# Fitting a minibinder to a helix and loop of adenine phosphoribosyltransferase

A phenylalanine sits near the end of a helix in adenine phosphoribosyltransferase from Lachnospiraceae, with charged residues on one side and a largely polar loop on the other. This patch is the site for a 66-residue minibinder. All structures and binding outcomes here come from computational prediction rather than measurement.

Target sequence: MEHYELEVCGLKRELPFVKLSDGTAYASFVVISDTELIEKAGKELAAFANGAEIILTIEAKGIALAYEISKQLHMKEFVVVRKSVKSYVKSFIQDAVHSITTEGNQDIFLDETDAEKLKGKKVAIVDDVISKGESLAAAERLVQKAGGEVCSRLAILAEGKAAERTDITFLQKLPLFQKGKESYEPVD

Starting binder: SDEEELRRYLRIVLRMGHKNESSMRKRLEQVIEQFGKSERGKELMRRVRRAKSVEELRRLAEEYLA

Co-folded model of the target and the binder:
């Protein structure tokens, strides 16, 4: 039995453990296709958007959540930061994210059209989980490069030490785990 | 109901870290403005606006939830 039972937004979810090379593990949170949780989390997070005029997220895991929050706030659009540049894109701005799960850099991009949507705007950055915060930091830099102002940082979960951050909003904590005698046990 | 929502959001705010009283007050005001329409909720708003510290703000939310 290799699952962590998460409770968030009044809902229970079973998260499988994913082993790391050092004997620790994380609980894998997949929300992208979870209509019920997205609807409830989007509604709850919208209350903390802090005057945001537009939502930004990085593809793909945060898109459904960003859509729901945008809908709750009656926004006409939201911005999705891409992980690759499409062949038809003529200009873009970029930054880099060190991926925890792949242990490499991941470039992220905004094309000119999306960057223009952020200019002069208060921006809420949305992610499903904030962990080390490297993707969040890269997204913040892109917003700044585009001329926007980050006014809030919203996630469903804060993993590990991210739950101690004072500059993010999250709905529930997600522990990191270590191997116990018979099962994985929370660290922290 | 509005009361159930208010209590849910107060628990969310209590779960988070807060840089200072201004930050926590802002989050609490946002929640109470939306869901604190009862006499009790309006009183909570008045006390939140007068509070002088994160500790006091936490106490106010905790008392409401008790």
């Amino acid at each position: 039995m290799e699952h962590y039972e998460l409770e968030v937004c009044g809902l229970k979810r079973e998260l499988p453990f994913v082993k790391l090379s050092d004997g620790t593990a994380y609980a894998s949170f997949v929300v992208i296709s979870d209509t019920e949780l997205i609807e409830k989390a989007g509604k709850e997070l919208a209350a903390f958007a802090n005057g945001a005029e537009i939502i930004l997220t990085i593809e793909a895991k945060g898109i459904a959540l960003a859509y729901e929050i945008s809908k709750q706030l009656h926004m006409k659009e939201f911005v999705v930061v891409r992980k690759s540049v499409k062949s038809y894109v003529k200009s873009f701005i970029q930054d880099a994210v060190h991926s925890i799960t792949t242990e490499g850099n991941q470039d992220i991009f905004l094309d000119e059209t999306d960057a223009e949507k952020l200019k002069g705007k208060k921006v809420a950055i949305v992610d499903d989980v904030i962990s080390k915060g490297e993707s969040l930091a890269a997204a913040e830099r892109l917003v700044q490069k585009a001329g926007g102002e980050v006014c809030s940082r919203l996630a469903i979960l804060a993993e590990g030490k991210a739950a101690e951050r004072t500059d993010i909003t999250f709905l529930q904590k997600l522990p990191l785990f270590q191997k116990g005698k018979e099962s994985y046990e929370p660290v922290d | 109901s509005d009361e159930e929502e208010l209590r849910r959001y107060l628990r969310i705010v209590l779960r988070m870290g807060h840089k200072n009283e201004s930050s926590m007050r802002k989050r609490l005001e946002q929640v109470i403005e939306q869901f604190g329409k009862s006499e009790r909720g309006k009183e909570l708003m008045r006390r939140v606006r007068r509070a002088k510290s994160v500790e006091e703000l936490r106490r106010l939310a905790e008392e409401y939830l008790a």

The phenylalanine is Phe48. The binder faces it with two helices and their connecting loop, and Tyr9, Ile12, Val13, Arg27 and Val31 all touch it at the start. Binder residues discussed here are numbered 35 or lower, and target residues 43 or higher. Each variant is made from, and compared with, the best design so far.

## The binder's loop and first helix

Met16Lys with Lys19Arg ranks far lower than the starting design. In the binder's loop, Met16 lies against the target's Thr169 and Phe170, while Lys19 only grazes Thr166. The variant has no reliable placement on the target. A charge beside Phe170 may be costly, but the two edits cannot be separated.

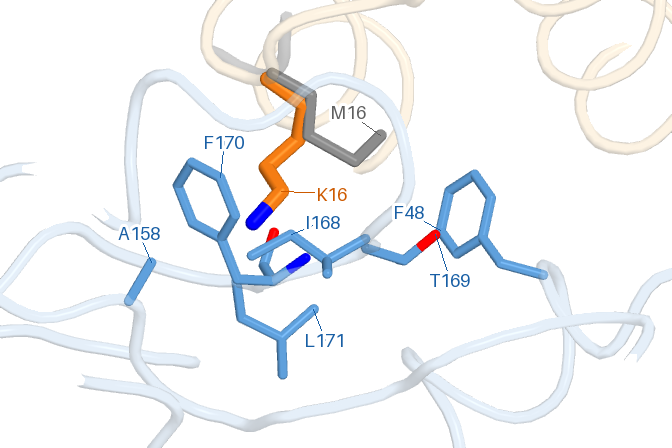
Met16Lys overlaid on the earlier pose near Phe48, Thr169 and Phe170, with the old side chain gray, the new one orange and target residues blue. Dashes in these pictures mark polar contacts in a single prediction; the text goes by what most predictions agree on, which may be fewer bonds.

Ile12Leu, Arg15Glu and Gln30Arg together are expected to hurt binding badly. On the first helix, Ile12 rests on the target's Phe48 and Leu171, and Arg15 hydrogen-bonds to the Leu171 backbone. On the second, Gln30 hydrogen-bonds to Asn50. The model cannot position the variant with confidence. Glutamate cannot donate a hydrogen bond as arginine does, which is one possible cause.

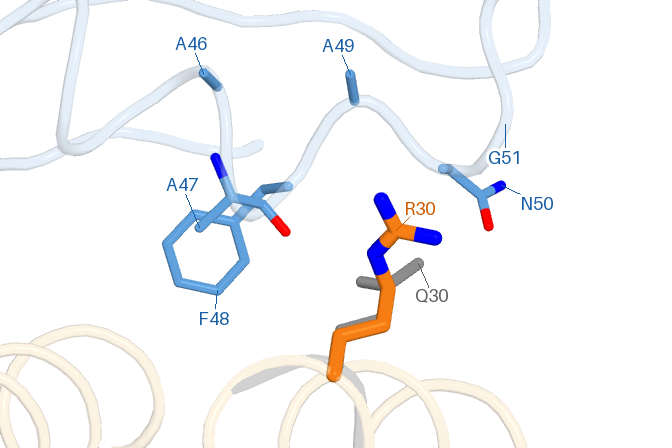
Gln30Arg overlaid on the earlier pose near the target's Ala47, Phe48 and Asn50.

The variant with Ile12Phe and Gly17Trp ranks lower. Ile12 already fits against Phe48 and Leu171, whereas Gly17, in the binder's loop, hardly reaches the target's Arg165 and Thr166. Both replacements add large rings, so crowding is plausible, though the pose is too uncertain to locate it.

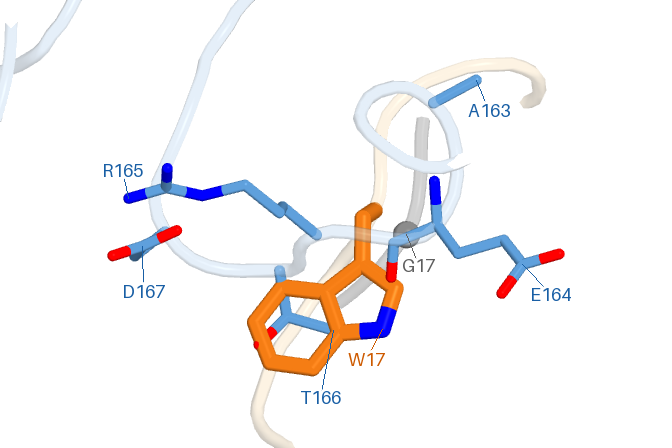
Gly17Trp overlaid on the earlier pose beside the target's Glu164, Arg165 and Thr166.

## Around Phe48

Tyr9Phe paired with Gln34His is expected to hurt. Tyr9 lies across the target's Glu44, Ala47 and Phe48, and Gln34, on the second helix, brushes Ala47. No dependable pose emerges. Phenylalanine keeps the ring but lacks a polar tip, which may matter at this charged edge of the site.

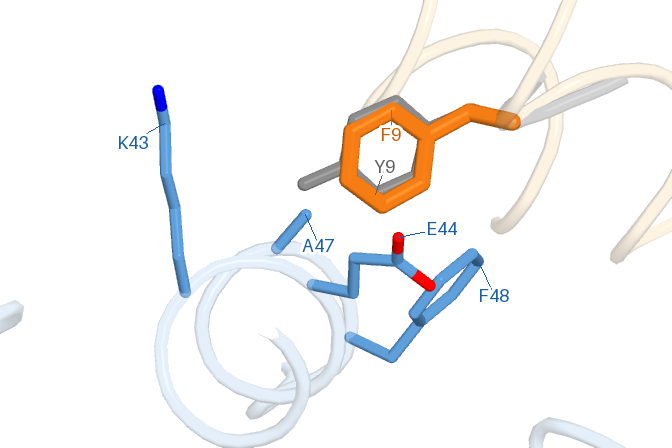
Tyr9Phe beside the target's Lys43, Glu44, Ala47 and Phe48.

Arg27Phe with Val31Ala falls far down the ranking. From the second helix, Arg27 leans on Phe48 and hydrogen-bonds to the target's Thr169 and the backbone of Ile168, and Val31 also covers Phe48. The variant finds no clear position. Phenylalanine cannot make those bonds and alanine covers less surface, so either edit could be responsible.

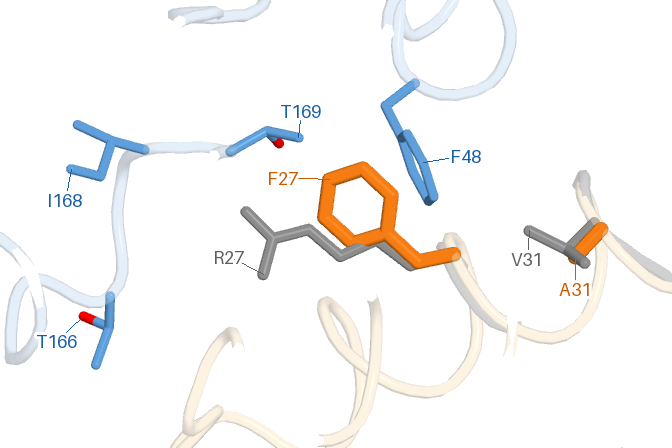
Arg27Phe and Val31Ala overlaid on the earlier pose near the target's Phe48, Ile168 and Thr169.

Ile12Val and Arg15Trp together also rank much lower, with no trustworthy pose. Valine shortens the side chain that meets Phe48 and Leu171. Tryptophan replaces a flexible arginine that runs along the target's Phe170 and Gln172, and its rigid ring may be unable to supply the bond to the Leu171 backbone.

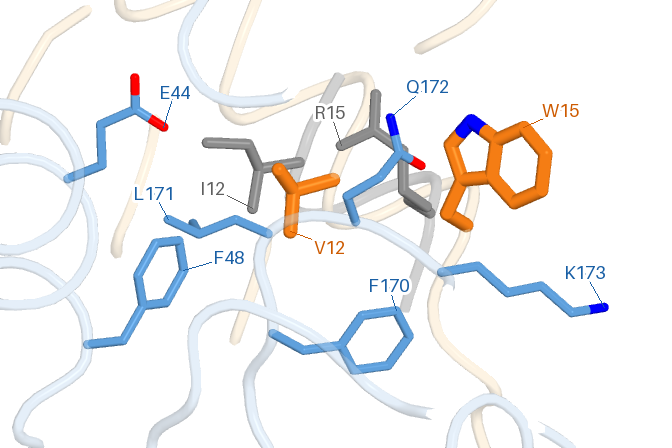
Arg15Trp and Ile12Val near the target's Phe48, Phe170, Leu171 and Gln172.

## The target's loop and the neighboring helix

Gly17Asn alone is expected to help. Where glycine offers almost no contact, asparagine hydrogen-bonds to the backbone of the target's Glu164 and nestles against Glu164 and Thr166. The binder's Lys19 also settles onto Thr166. A small amide appears well suited to this polar edge. The edit is carried forward in the new best design so far.

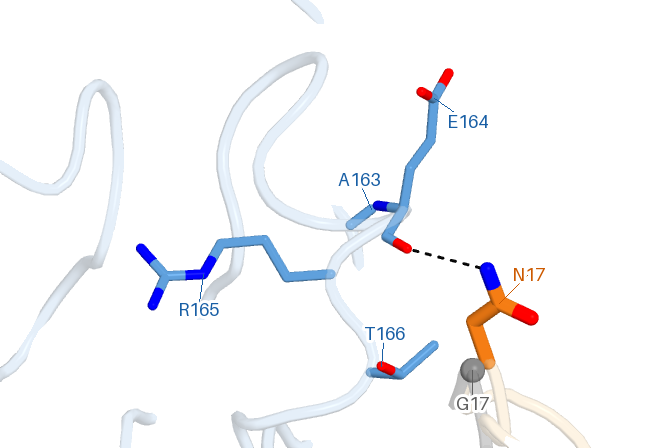
Gly17Asn beside the target's Ala163, Glu164, Arg165 and Thr166.

Ile12Phe combined with Gln30Asp ranks far below that design. Ile12 now touches the target's Glu44 as well as Phe48 and Leu171, and Gln30 still bonds to Asn50. The variant's placement is unresolved. The ring may be too large for its space, or aspartate too short to reach Asn50.

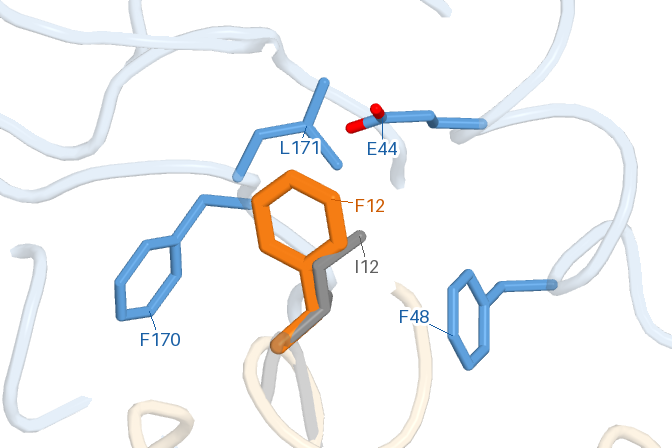
Ile12Phe overlaid on the earlier pose among the target's Glu44, Phe48, Phe170 and Leu171.

Tyr9Ala with Lys19Arg is expected to weaken binding. In the best design so far, Tyr9 hydrogen-bonds to the backbone of the target's Lys43 and spans Glu44, Ala47 and Phe48. Alanine retains only a faint touch on Phe48, and Arg19 sits more loosely on Thr166 than the lysine does. Both positions give up contact.

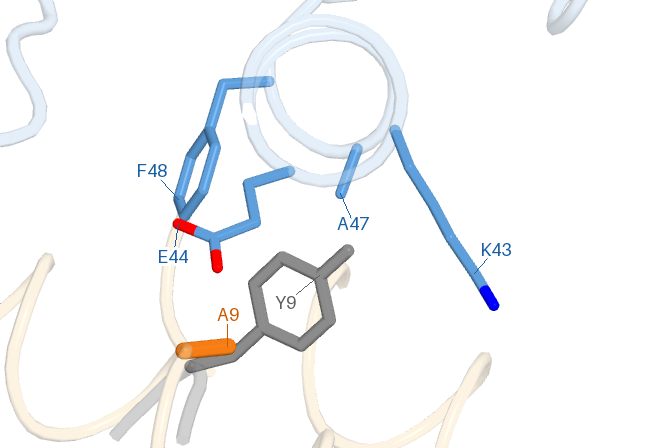
Tyr9Ala facing the target's Lys43, Glu44, Ala47 and Phe48.

Arg8Gln and Arg15Ala together rank far lower. The binder's Arg8 forms a salt bridge with the target's Glu44, and Arg15 bonds to the Leu171 backbone. Glutamine lacks the charge for the first and alanine has no side-chain donor for the second, which may explain why no convincing complex is modelled.

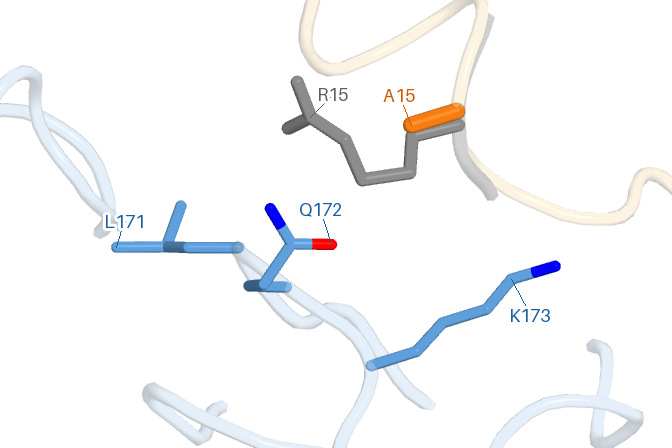
Arg15Ala near the target's Leu171, Gln172 and Lys173.

Tyr9Pro, Lys19Glu and Gln34Asp are jointly expected to hurt a great deal. The original residues meet the target's helix from Lys43 to Phe48, its Thr166 and, faintly, its Ala47, respectively. The new pose is indeterminate. Proline may distort the binder's first helix, and the added negative charges may suit this rather acidic site poorly.

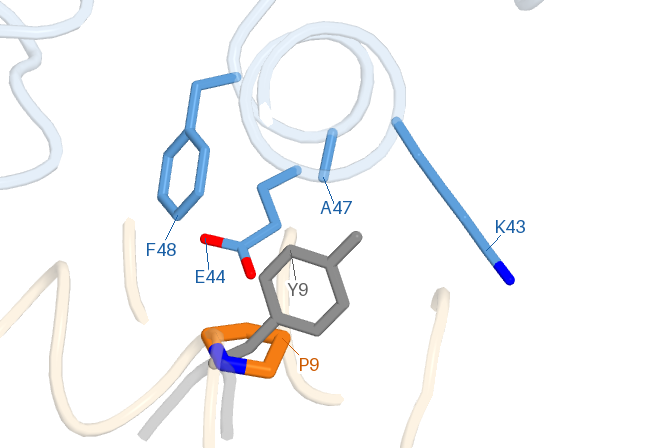
Tyr9Pro opposite the target's Lys43, Glu44, Ala47 and Phe48.

## Beside Thr166 and Phe170

His18Leu ranks lower. This loop histidine only skims the target's Thr166, while leucine reaches Phe170, and the binder's Asn20 and Arg27 gain packing on Thr166 and Thr169. However, Glu5 loses its salt bridge to Lys43, Arg8 its packing on Glu44, and Ile12 its contact with Phe48. The loop's gains seem to come at the first helix's expense.

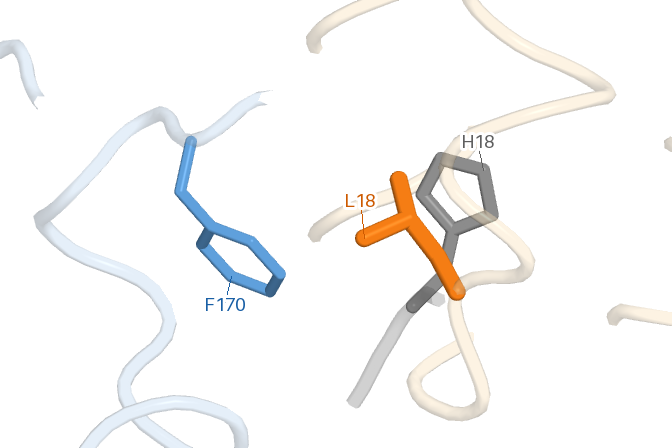
His18Leu near the target's Phe170, with the earlier binder overlaid on the new pose.

Lys19His is expected to hurt as well. Lysine and histidine both rest against the target's Thr166, so the contacts do not explain the difference.

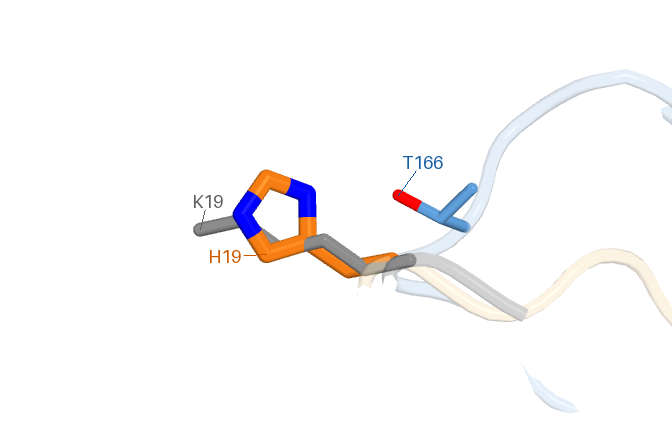
Lys19His beside the target's Thr166.

## Both sides of Phe48

Tyr9Ala by itself ranks lower, so this edit is unfavorable even without Lys19Arg. The bond to Lys43 and most of the contact with the target's helix disappear. Elsewhere, Arg27 gains a bond to the Thr166 backbone, but Met16 leaves Phe170 and Lys26 loses its bond to Asn50. A methyl group seems too short for position 9.

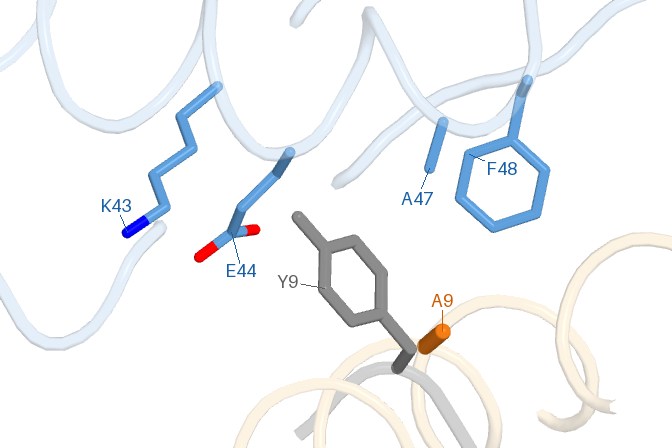
Tyr9Ala as a single edit, near the target's Lys43, Glu44, Ala47 and Phe48.

Met16Gln with Gln30Met is expected to help greatly. Met16 touches the target's Phe48, Thr169 and Phe170. Glutamine gives up Phe48, keeps the other two and adds a hydrogen bond to the Phe170 backbone. Met30 trades the bond to Asn50 for packing on both Asn50 and Phe48, and Arg15 gains contact with Phe170.

The exchange plausibly puts an amide where backbone is available and a nonpolar chain beside the aromatic ring, although neither edit is tested alone. Both are carried forward in the new best design so far.

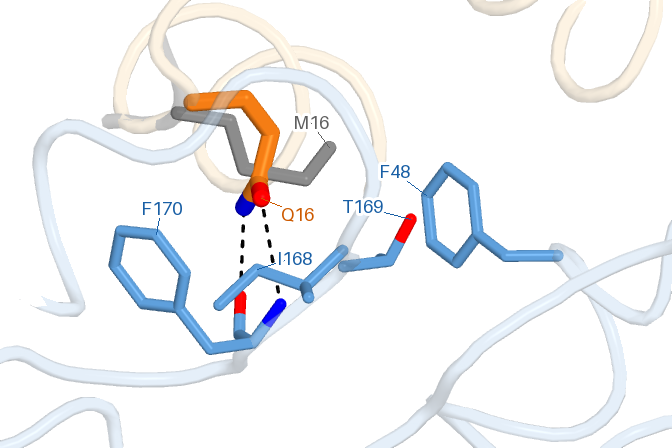
Met16Gln among the target's Phe48, Ile168, Thr169 and Phe170.

## The Lys43 and Glu44 edge

Glu5Ala plus Tyr9Phe ranks far lower. The binder's Glu5 pairs with the charge of the target's Lys43, while Tyr9 bonds to that residue's backbone. The edits strip both polar groups, and no firm pose remains. Losing the two links together is a possible cause.

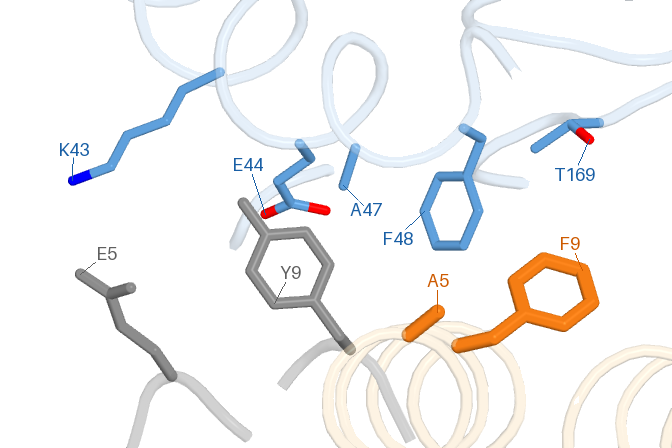
Tyr9Phe and Glu5Ala near the target's Lys43, Glu44, Ala47 and Phe48.

Tyr9Lys, Arg11Glu and His18Tyr together rank higher. Lys9 gives up the bond to Lys43 but still lies along Glu44, Ala47 and Phe48, and it adds a salt bridge to Glu44. Position 11 has no steady contact either way, and Tyr18, like histidine, just brushes Thr166.

The binder's Asn17 moves its backbone bond from Glu164 to Ala163, Asn17 and Lys19 both lose their packing on Thr166, and Glu5 comes near the like-charged Glu44. The new salt bridge is an appealing explanation, but no variant isolates it. All three edits are kept.

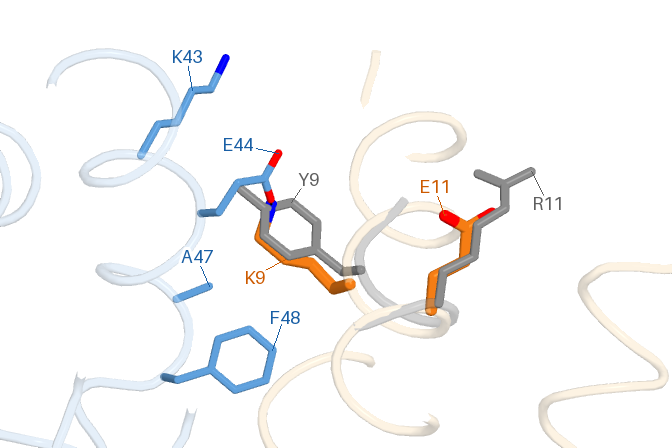
Tyr9Lys and Arg11Glu near the target's Lys43, Glu44, Ala47 and Phe48.

## What the target wants

The best design overall carries Tyr9Lys, Arg11Glu, Met16Gln, Gly17Asn, His18Tyr and Gln30Met. It ranks far higher than the start, and its interface is predicted with confidence.

Final binder: SDEEELRRKLEIVLRQNYKNESSMRKRLEMVIEQFGKSERGKELMRRVRRAKSVEELRRLAEEYLA

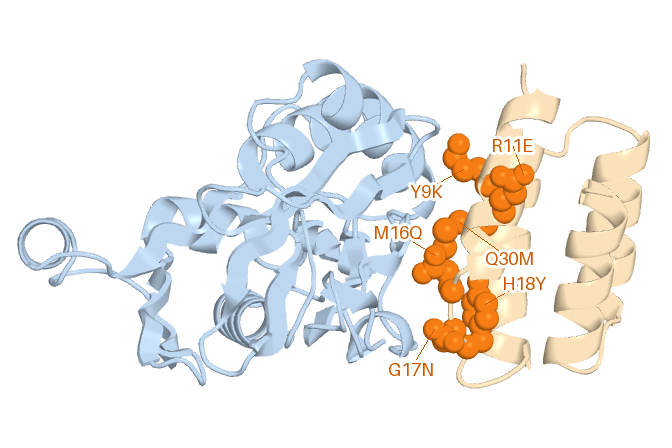
The final complex, with the target pale blue, the binder pale orange and side chains that differ from the start as orange spheres.

The predictions favor nonpolar cover around the target's Phe48, supplied by the binder's Ile12, Val13, Met30 and Val31. At the charged edge, they favor Glu5 opposite Lys43 and Arg8 opposite Glu44. Position 9 appears to need both reach and a polar tip, as tyrosine and lysine provide.

Along the target's loop, the favored side chains hydrogen-bond to backbone: Arg15 to Leu171, Gln16 to Phe170, Asn17 to Ala163 or Glu164, and Arg27 to Ile168, with a further bond to the nearby Thr169.

Among single edits, the predictions argue against alanine at 9, leucine at 18 and histidine at 19. They also discourage removing the polar tip at 9 or replacing Ile12, Arg15 or Arg27, though that evidence comes only from combined edits. An added contact may be a poor trade if it costs the hold on Phe48 and its charged neighbors.